The surface this binder covers has three neighbouring parts: a flexible stretch at the target's N-terminus, a helix lined with acidic side chains, and a greasy patch formed by a later loop and helix. The target is an addiction module antidote protein of the HigA family from Desulfobulbales, and the sequence shown may be only one domain of it. HigA proteins are the antitoxin halves of bacterial toxin–antitoxin pairs.

Target sequence: MGAMHNPPHPGEIIKEDVLEAEGISVTEASRQLGVSRVTLSRLLNGKSGISVDMALRLSQWLGTTPELWLRMQDSCDLWQAGKTKRPKVKPLQSRETTSSPS

The binder is an 88-residue minibinder with three helices. Helix 2 runs along the acidic helix, helix 3 covers the greasy patch, and the loop before helix 2 meets the N-terminal stretch.

Starting binder sequence: MPRRLTPEELREAEELFREIKAARDEAIRETGGDGRAVYEAVREAVREARAEGRLGDVPSILEILASWLSPDFDRLAREAIARAIARR

Folding the sequences together gives this model.
């Protein structure tokens, strides 16, 4: 199983498949979640990711596990991070255990 | 623990699962497993089922959507659909 390719942002899922699908405004959703409208708007537009705090709020609000949201966020983070070059890191080498023959 | 489904409910659940799985599997074949393409295929099948009144349980819908590339998709989607029907 290779790395996740081009995953959707979890904010898009909330925006389209919760808010739009259920006819809930951003203002009302932010009120129910107990977060500022700005905080929620940034998430819905992909300007921020899902924090652990937000994942816990979403899980209570929507009846999911918080891990559902965190896994989607991890997929996006890995995909986006893969676009940036990094210093090369070599694999951990196994320690040699050598006994002198006698 | 969802209640047991009737035989008719079990048939309905399997029919719905097969439709969603068919959309998913086709997208995997067509794109080599592009995450957005597979997600969008599953989402569109779910949106059609929602529009037809066959799915409405938000937690179950989100579980199906979140499992789009999971190796356990079949089990997770079947379980989510069964829960959605049981909660009607």
């Amino acid at each position: 199983m290779g790395a996740m390719h081009n995953p959707p942002h979890p904010g898009e899922i909330i925006k389209e498949d919760v808010l739009e699908a259920e006819g809930i405004s951003v203002t009302e959703a932010s009120r129910q979640l107990g977060v500022s409208r700005v905080t929620l708007s940034r998430l819905l537009n992909g300007k921020s990711g899902i924090s652990v705090d937000m994942a816990l709020r979403l899980s209570q609000w929507l009846g999911t596990t918080p891990e559902l949201w965190l896994r989607m966020q991890d997929s996006c983070d890995l995909w986006q991070a893969g676009k940036t070059k990094r210093p090369k890191v070599k694999p951990l080498q196994s320690r040699e255990t050598t006994s002198s023959p006698s | 623990m969802p209640r047991r489904l009737t035989p008719e409910e079990l048939r309905e659940a399997e029919e719905l699962f097969r439709e969603i799985k068919a959309a998913r599997d086709e997208a995997i074949r067509e794109t080599g497993g592009d995450g957005r393409a597979v997600y969008e295929a599953v989402r569109e099948a779910v949106r059609e089922a929602r529009a037809e009144g066959r799915l409405g349980d938000v937690p179950s819908i989100l579980e199906i959507l979140a499992s789009w590339l999971s190796p356990d998709f079949d089990r997770l989607a079947r379980e989510a659909i069964a829960r959605a029907i049981a909660r009607r």

No structure or outcome here is measured: a computational model predicts each interface and scores it, and the changes in binding are read from those scores. Each candidate is compared with the parent, the best design so far, and replaces it only if it ranks better.

Q: Helix 3 of the binder carries Pro59 near its start and Leu69 further along. What does trimming both to alanine do, as p.Pro59Ala + p.Leu69Ala?

A: The candidate ranks level with the parent, which stays. Pro59 rests against target Gly63 and Leu69 against target Met4, and both alanines keep those contacts. Binder Glu63 also comes to lie against target Leu68. The likely reading is that neither contact needs much side-chain bulk.

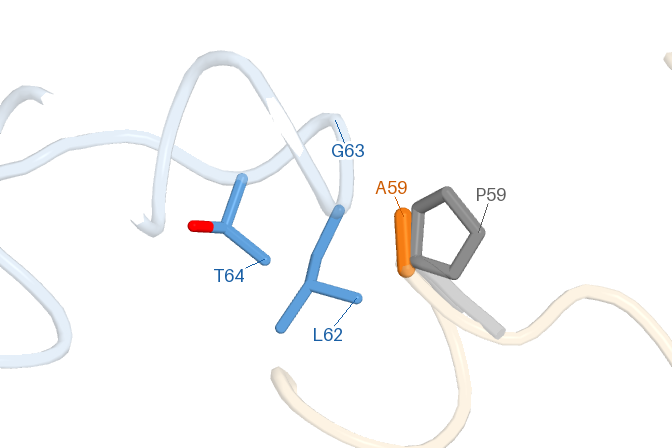
p.Pro59Ala in close-up, with the old side chain in gray, the new one in orange and target residues Leu62, Gly63 and Thr64 in blue. In every panel, a dashed line is a polar contact in that particular model; some don't hold up in repeat predictions, and the text doesn't count them.

Q: Two arginines sit on helix 2 of the binder. What follows from replacing them with uncharged polar residues, as p.Arg47Ser + p.Arg50Gln?

A: This candidate ranks worse, and the parent is kept. Arg47 forms salt bridges with target Glu16 and Asp17; Arg50 forms one with target Glu22, and its side chain hydrogen-bonds to the backbone of Asp17. Ser47 and Gln50 hold no steady contact with the target, and binder Arg43 no longer lies against Asp17. The probable cause is the loss of positive charge facing an acidic helix, though the pair cannot be split.

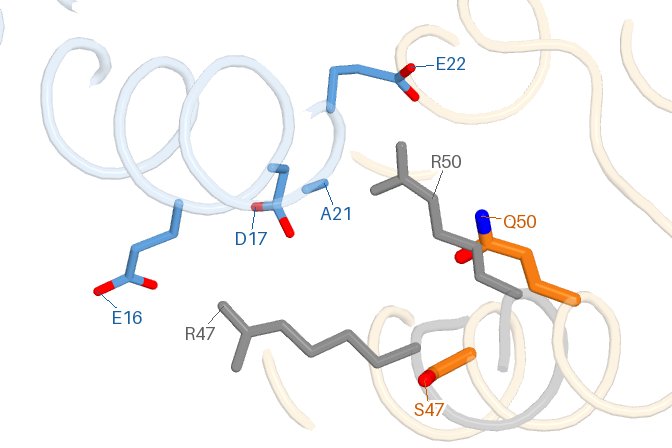
p.Arg47Ser + p.Arg50Gln in close-up, with target residues Glu16, Asp17, Ala21 and Glu22.

Q: Trp68 and Leu69 are neighbours on helix 3 of the binder. How does p.Trp68Tyr + p.Leu69Gln fare, with a smaller aromatic ring and a polar side chain?

A: The modelled interface improves, and this candidate becomes the parent. Trp68 touches target Met4, Pro8 and Met72; Tyr68 keeps the first two and gives up Met72. Gln69 still rests against Met4, as Leu69 does. On paper a contact is lost, so the contacts do not explain the gain, nor do they show which mutation brings it.

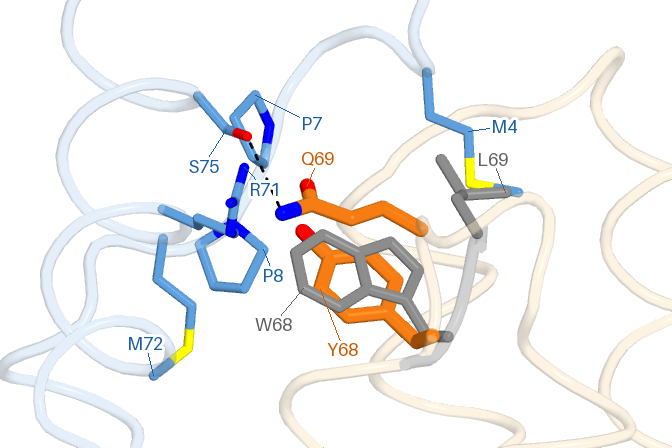
p.Trp68Tyr + p.Leu69Gln in close-up, with target residues including Met4, Pro8, Met72 and Ser75.

Q: Position 47 is on helix 2 of the binder and position 63 on helix 3. What is the effect of p.Arg47Leu + p.Glu63Asp, which swaps a charge for a greasy chain and shortens an acid?

A: The pair is computed to be unfavorable, so the parent remains. In this parent Arg47 forms a salt bridge with target Asp17, and Leu47 has no steady contact to replace it. Binder Arg43 also loses its salt bridge with target Glu16. Asp63 does the opposite: where Glu63 only grazes target Leu68, it lies against Thr64 and Leu68 and hydrogen-bonds to Thr65. Those new contacts evidently do not rescue the pair, and the missing positive charge at 47 is the likelier cost.

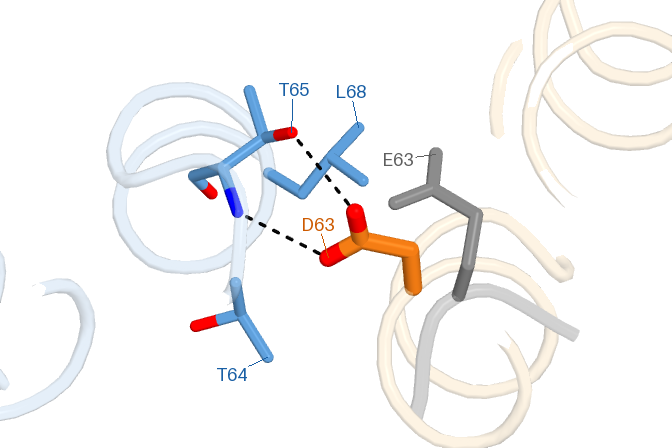
p.Glu63Asp in close-up, with target residues Thr64, Thr65 and Leu68.

Q: Ile28 lies on helix 1 of the binder and Arg36 near the start of helix 2. What does p.Ile28Leu + p.Arg36Ala do?

A: There is no real change in rank, and the parent stays. Position 28 has no steady target contact before or after. Arg36 forms a salt bridge with target Glu12, touches Pro8 and shares a backbone-to-backbone hydrogen bond with Asn6; Ala36 keeps only the last. Losing a salt bridge at no predicted cost is surprising, and the contacts do not account for it.

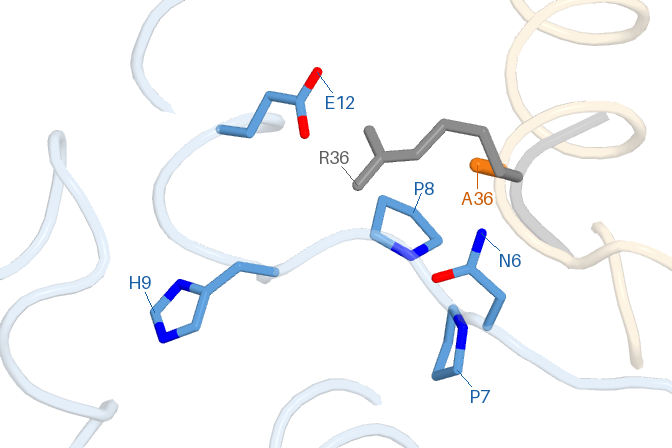
p.Arg36Ala in close-up, with target residues including Asn6, Pro8 and Glu12.

Q: Gly33 is in the loop before helix 2 of the binder, and Glu40 is on that helix. What happens when both become arginine, as p.Gly33Arg + p.Glu40Arg?

A: This candidate ranks better and is the new parent. Gly33 merely grazes target His5. Arg33 reaches the N-terminal stretch: its side chain hydrogen-bonds to the backbone of Met1 and Gly2 and lies against Met4, while its backbone bonds with that of His5. Glu40 has no steady contact, whereas Arg40 forms a salt bridge with target Glu12. Nearby, the backbone of binder Gly32 now bonds to His5, and the Gln69 side chain to the backbone of Met4. A long, positive side chain plausibly suits both places, but the two are not tested apart.

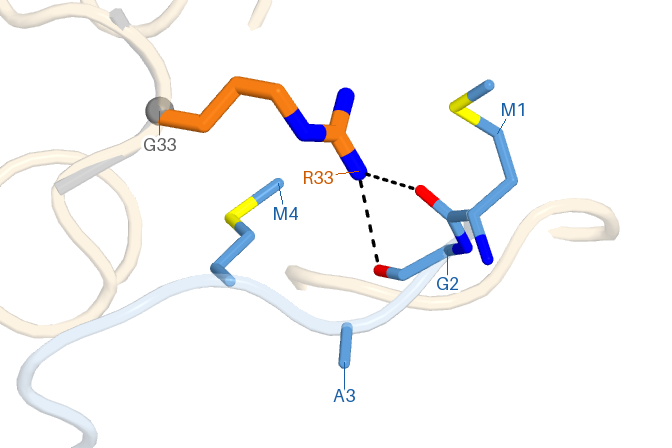
p.Gly33Arg in close-up, with target residues Met1, Gly2, Ala3 and Met4.

Q: Ala23 sits on helix 1 of the binder. What does a larger greasy residue do there, as p.Ala23Leu?

A: The modelled interface is essentially unchanged, and the parent is retained. Neither Ala23 nor Leu23 has a steady contact with the target, which fits a position that has little direct say in binding.

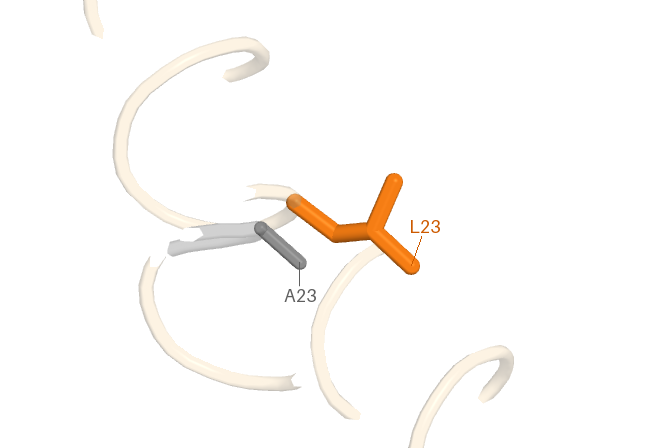
p.Ala23Leu in close-up, with no target residue near enough to be drawn.

Q: Gly35 opens helix 2 of the binder, and Ala66 is on helix 3. What comes of two small changes, p.Gly35Ala + p.Ala66Ser?

A: The candidate ranks worse, leaving the parent in place. Ala35 keeps the backbone hydrogen bond with target His5 and adds contact with Met4 and Pro7, and Ser66 still touches Leu68 and Met72. The losses lie elsewhere: binder Ile28 leaves Met4, the Gly32 backbone lets go of His5, and Asp34 loses its hydrogen bond to Asn6. Extra bulk at 35 may disturb this tight region, though the serine cannot be ruled out as a cause.

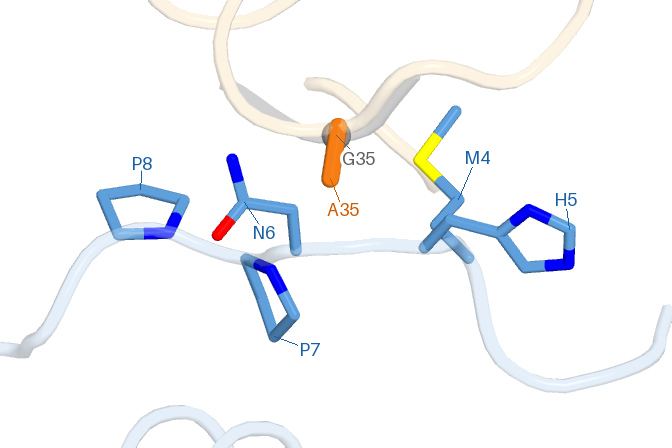
p.Gly35Ala in close-up, with target residues including Met4, His5, Asn6 and Pro7.

Q: Position 66 on helix 3 of the binder is alanine in the parent. What does an acidic side chain do there, as p.Ala66Glu?

A: The mutation is computed to be favorable, and the candidate becomes the parent. Glu66 keeps Ala66's contacts with target Leu68 and Met72 and adds a salt bridge with target Arg71. Binder Tyr68 and Gln69 lose their contacts with Met4, while Arg33 gains one with Gly2. As this is a single mutation, the gain belongs to it, and the pairing of opposite charges is the natural explanation.

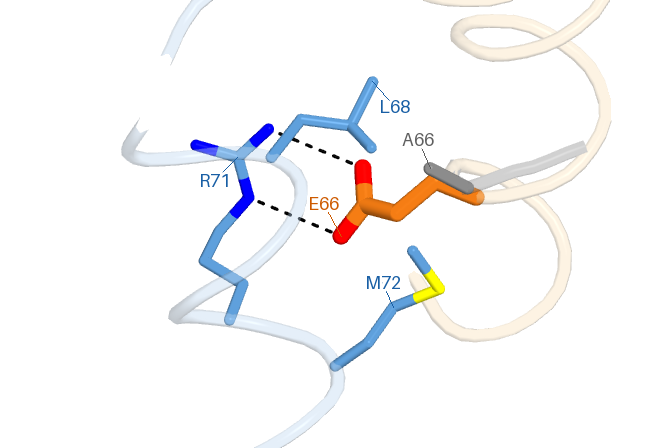
p.Ala66Glu in close-up, with target residues Leu68, Arg71 and Met72.

Q: Val38 is on helix 2 of the binder and Gln69 on helix 3. What results from p.Val38Asn + p.Gln69Met, which makes one position polar and the other greasy?

A: The candidate ranks far worse, and the parent stays. Val38 lies against target Met4, while Asn38 has no steady contact. Gln69 hydrogen-bonds to target Ser75; Met69 gives that up and touches Met4 instead. Around them, Ile28 loses Met4, Arg33 loses Gly2 and the Gly32 backbone loses His5. A polar residue is a poor match for Met4, which may be part of the cause, but the shares of the two mutations are unknown.

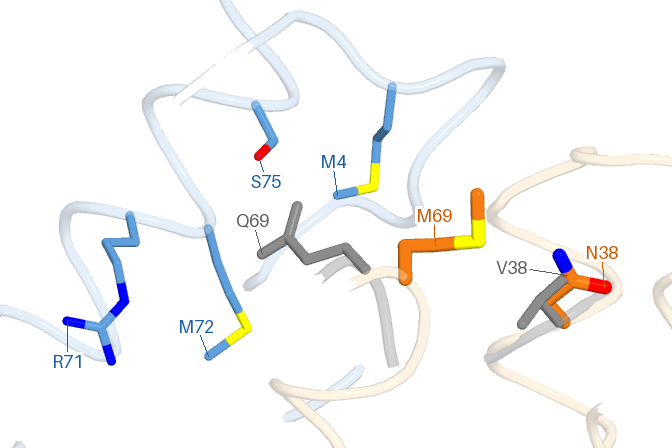
p.Val38Asn + p.Gln69Met in close-up, with target residues Met4, Arg71, Met72 and Ser75.

Q: Leu65 is on helix 3 of the binder. What does changing its shape but not its greasy character do, as p.Leu65Ile?

A: It ranks about the same, so the parent is unchanged. Both residues lie against target Asp17. Some salt bridges shift: Arg43 trades Asp17 for Glu12, and Arg47 loses Asp17. The similar size and character of the two side chains fit the flat result.

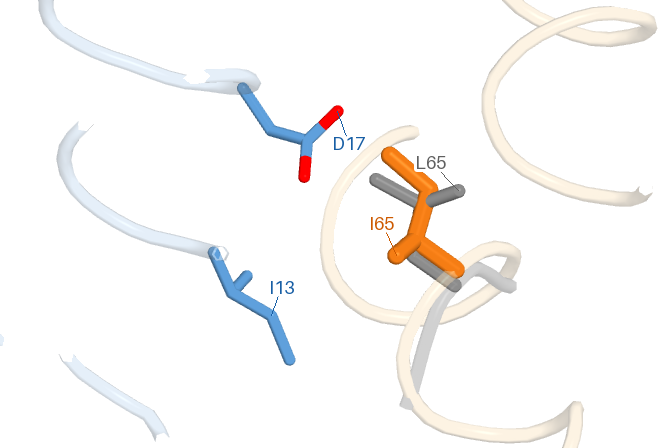
p.Leu65Ile in close-up, with target residues Ile13 and Asp17.

Q: Arg36, near the start of helix 2 of the binder, comes up again. What does a long but uncharged side chain do, as p.Arg36Met?

A: The modelled interface deteriorates, and the parent holds. Met36 keeps the backbone hydrogen bond with target Asn6 and the contact with Pro8, but loses the salt bridge with Glu12. Arg43 now pairs with Glu12 rather than Asp17, and Arg47 drops its hydrogen bond to the backbone of Glu16. Lost charge pairing is a reasonable explanation. It sits uneasily with Ala36, which costs nothing in the computation, but that mutation comes with another and in an earlier parent.

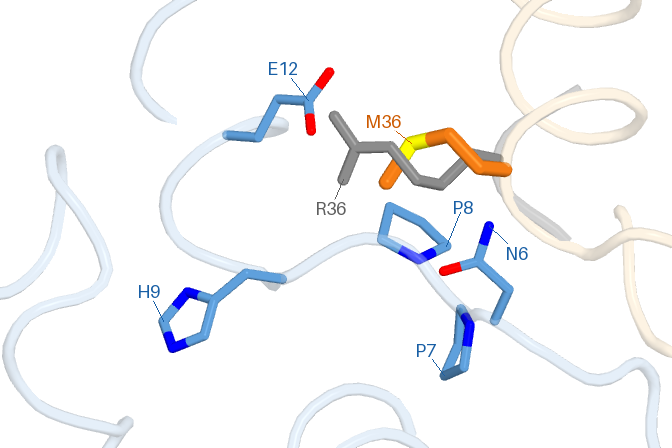
p.Arg36Met in close-up, with target residues including Asn6, Pro8 and Glu12.

Q: Val58 and Glu63 lie on the first half of helix 3 of the binder. What does p.Val58Tyr + p.Glu63Val do, adding a large ring and removing a charge?

A: This candidate ranks far worse, and the parent is kept. Val58 lightly touches target Glu22 and Leu62, and Glu63 grazes Leu68; the new residues have no steady contact at all. Binder Arg50 loses its salt bridge with Glu22, Pro59 its contact with Gly63, and Arg47 its bond to the backbone of Glu16. The bulk of Tyr58 may be hard to fit here, but the pair leaves that open.

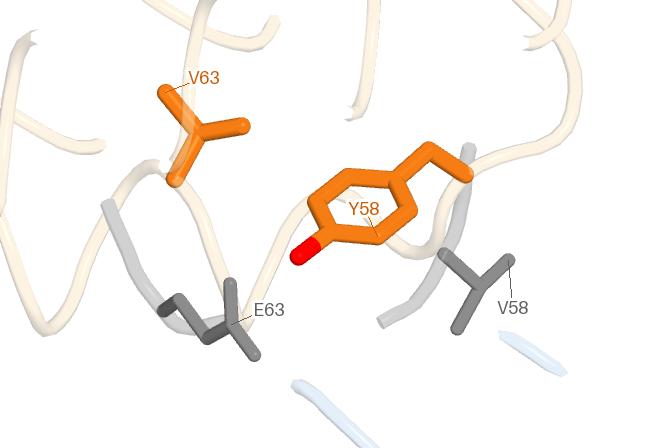
p.Val58Tyr + p.Glu63Val in close-up, with the old binder laid onto the new pose and no target residue near enough to be drawn.

Q: Positions 36 and 38 share helix 2 of the binder. How does p.Arg36Gln + p.Val38Thr compare, with both side chains polar and uncharged?

A: It is computed to be unfavorable, and the parent stays. Gln36 hydrogen-bonds to target Asn6 and still touches Pro8, but has no salt bridge with Glu12. Thr38 remains against Met4. Arg43 loses its salt bridge with Asp17, and Arg47 its bond to the backbone of Glu16. A neutral side chain at 36 again goes with a poorer rank, although Thr38 may contribute.

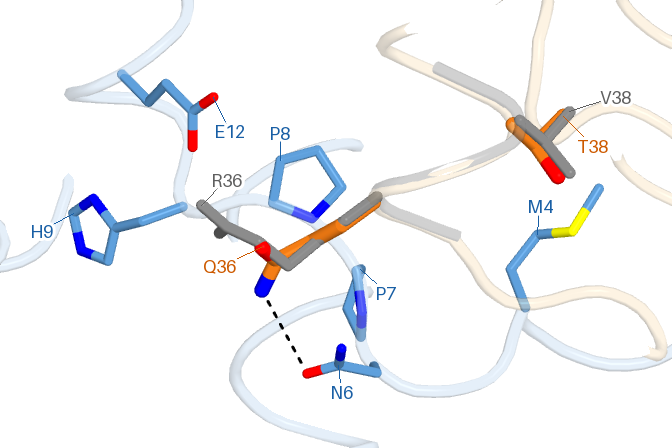
p.Arg36Gln + p.Val38Thr in close-up, with target residues including Met4, Asn6, Pro8 and Glu12.

Q: Tyr39 is on helix 2 of the binder. What does losing its ring do, as p.Tyr39Asn?

A: The rank barely moves, and the parent remains. Tyr39 touches target Pro8 and Ile13 and hydrogen-bonds to Asp17; Asn39 keeps only Pro8. Meanwhile Arg40 gains a salt bridge with Glu16, and Arg43 bonds to the backbone of Glu12. These new contacts may offset the loss.

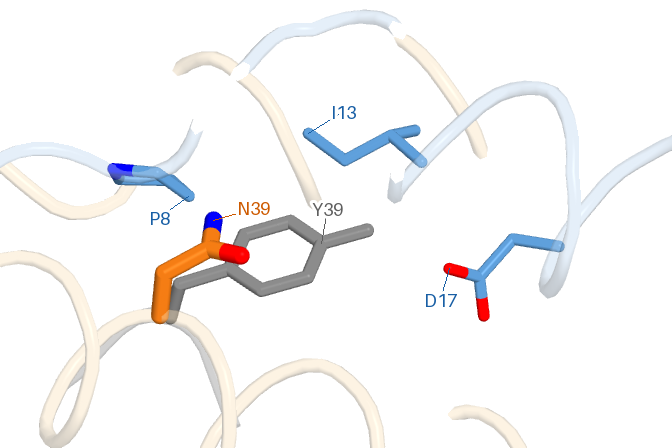
p.Tyr39Asn in close-up, with target residues Pro8, Ile13 and Asp17.

Q: Leu62 is on helix 3 of the binder. What does cutting it back do, as p.Leu62Ala?

A: The candidate ranks far worse, and the parent stands. Leu62 lies among target Val18, Leu62, Thr64 and Trp69; Ala62 touches none of them, only Leu68. With a single mutation the cause is clear in position, and the likely reason is that alanine is too small to fill this greasy site.

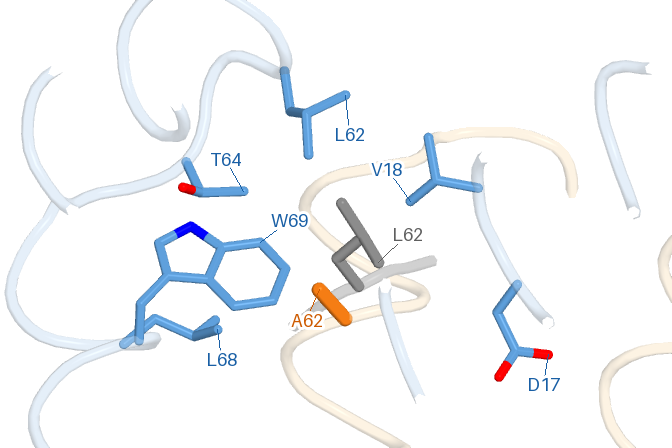
p.Leu62Ala in close-up, with target residues including Val18, Leu62, Thr64, Leu68 and Trp69.

The overall best is therefore the p.Ala66Glu candidate, which also carries p.Gly33Arg, p.Glu40Arg, p.Trp68Tyr and p.Leu69Gln. It is predicted to rank far better than the starting design.

Final binder sequence: MPRRLTPEELREAEELFREIKAARDEAIRETGRDGRAVYRAVREAVREARAEGRLGDVPSILEILESYQSPDFDRLAREAIARAIARR

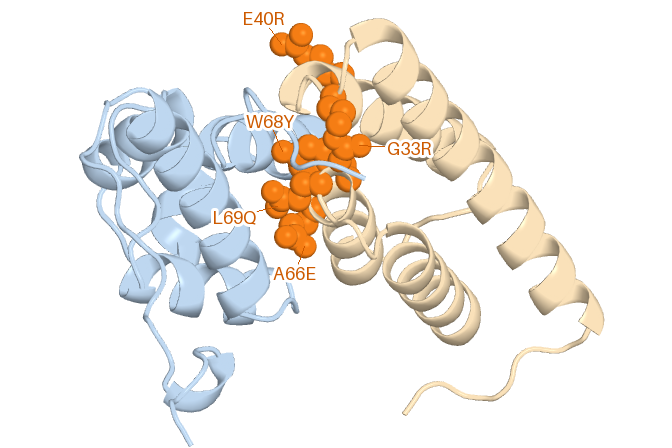
The whole final complex, with the target in pale blue, the binder in pale orange and the side chains that differ from the start as orange spheres.

What does this target want from a binder? The predictions favor a large greasy side chain at position 62, set among target Val18, Leu62, Thr64 and Trp69; leucine serves, and alanine is to be avoided. Along the acidic helix they favor positive charge. Arg47 faces Asp17 and Glu16, Arg50 faces Glu22, and both candidates that neutralize position 47 rank worse, though each carries a second mutation. Arg43 makes similar contacts but is never mutated. At 36, arginine looks the safest choice: methionine alone ranks worse and glutamine does so with a partner, while alanine, also with a partner, ranks level.

At the N-terminal stretch, arginine at 33 is favored together with arginine at 40, and the share of each is unknown. Position 38 seems to suit a greasy residue against Met4, since asparagine and threonine both appear in poorer pairs. Glycine at 35 is best left alone until alanine is tested by itself.

On the greasy patch, an acid at 66 answers target Arg71, the clearest gain from a single mutation. Tyr68 with Gln69 is preferred over the original tryptophan and leucine, for reasons the contacts do not reveal. Tyrosine at 58 with valine at 63 is a pair to avoid. Positions 23, 39 and 65 tolerate the single changes tried, so they offer room to vary the design, at least as far as the model can tell.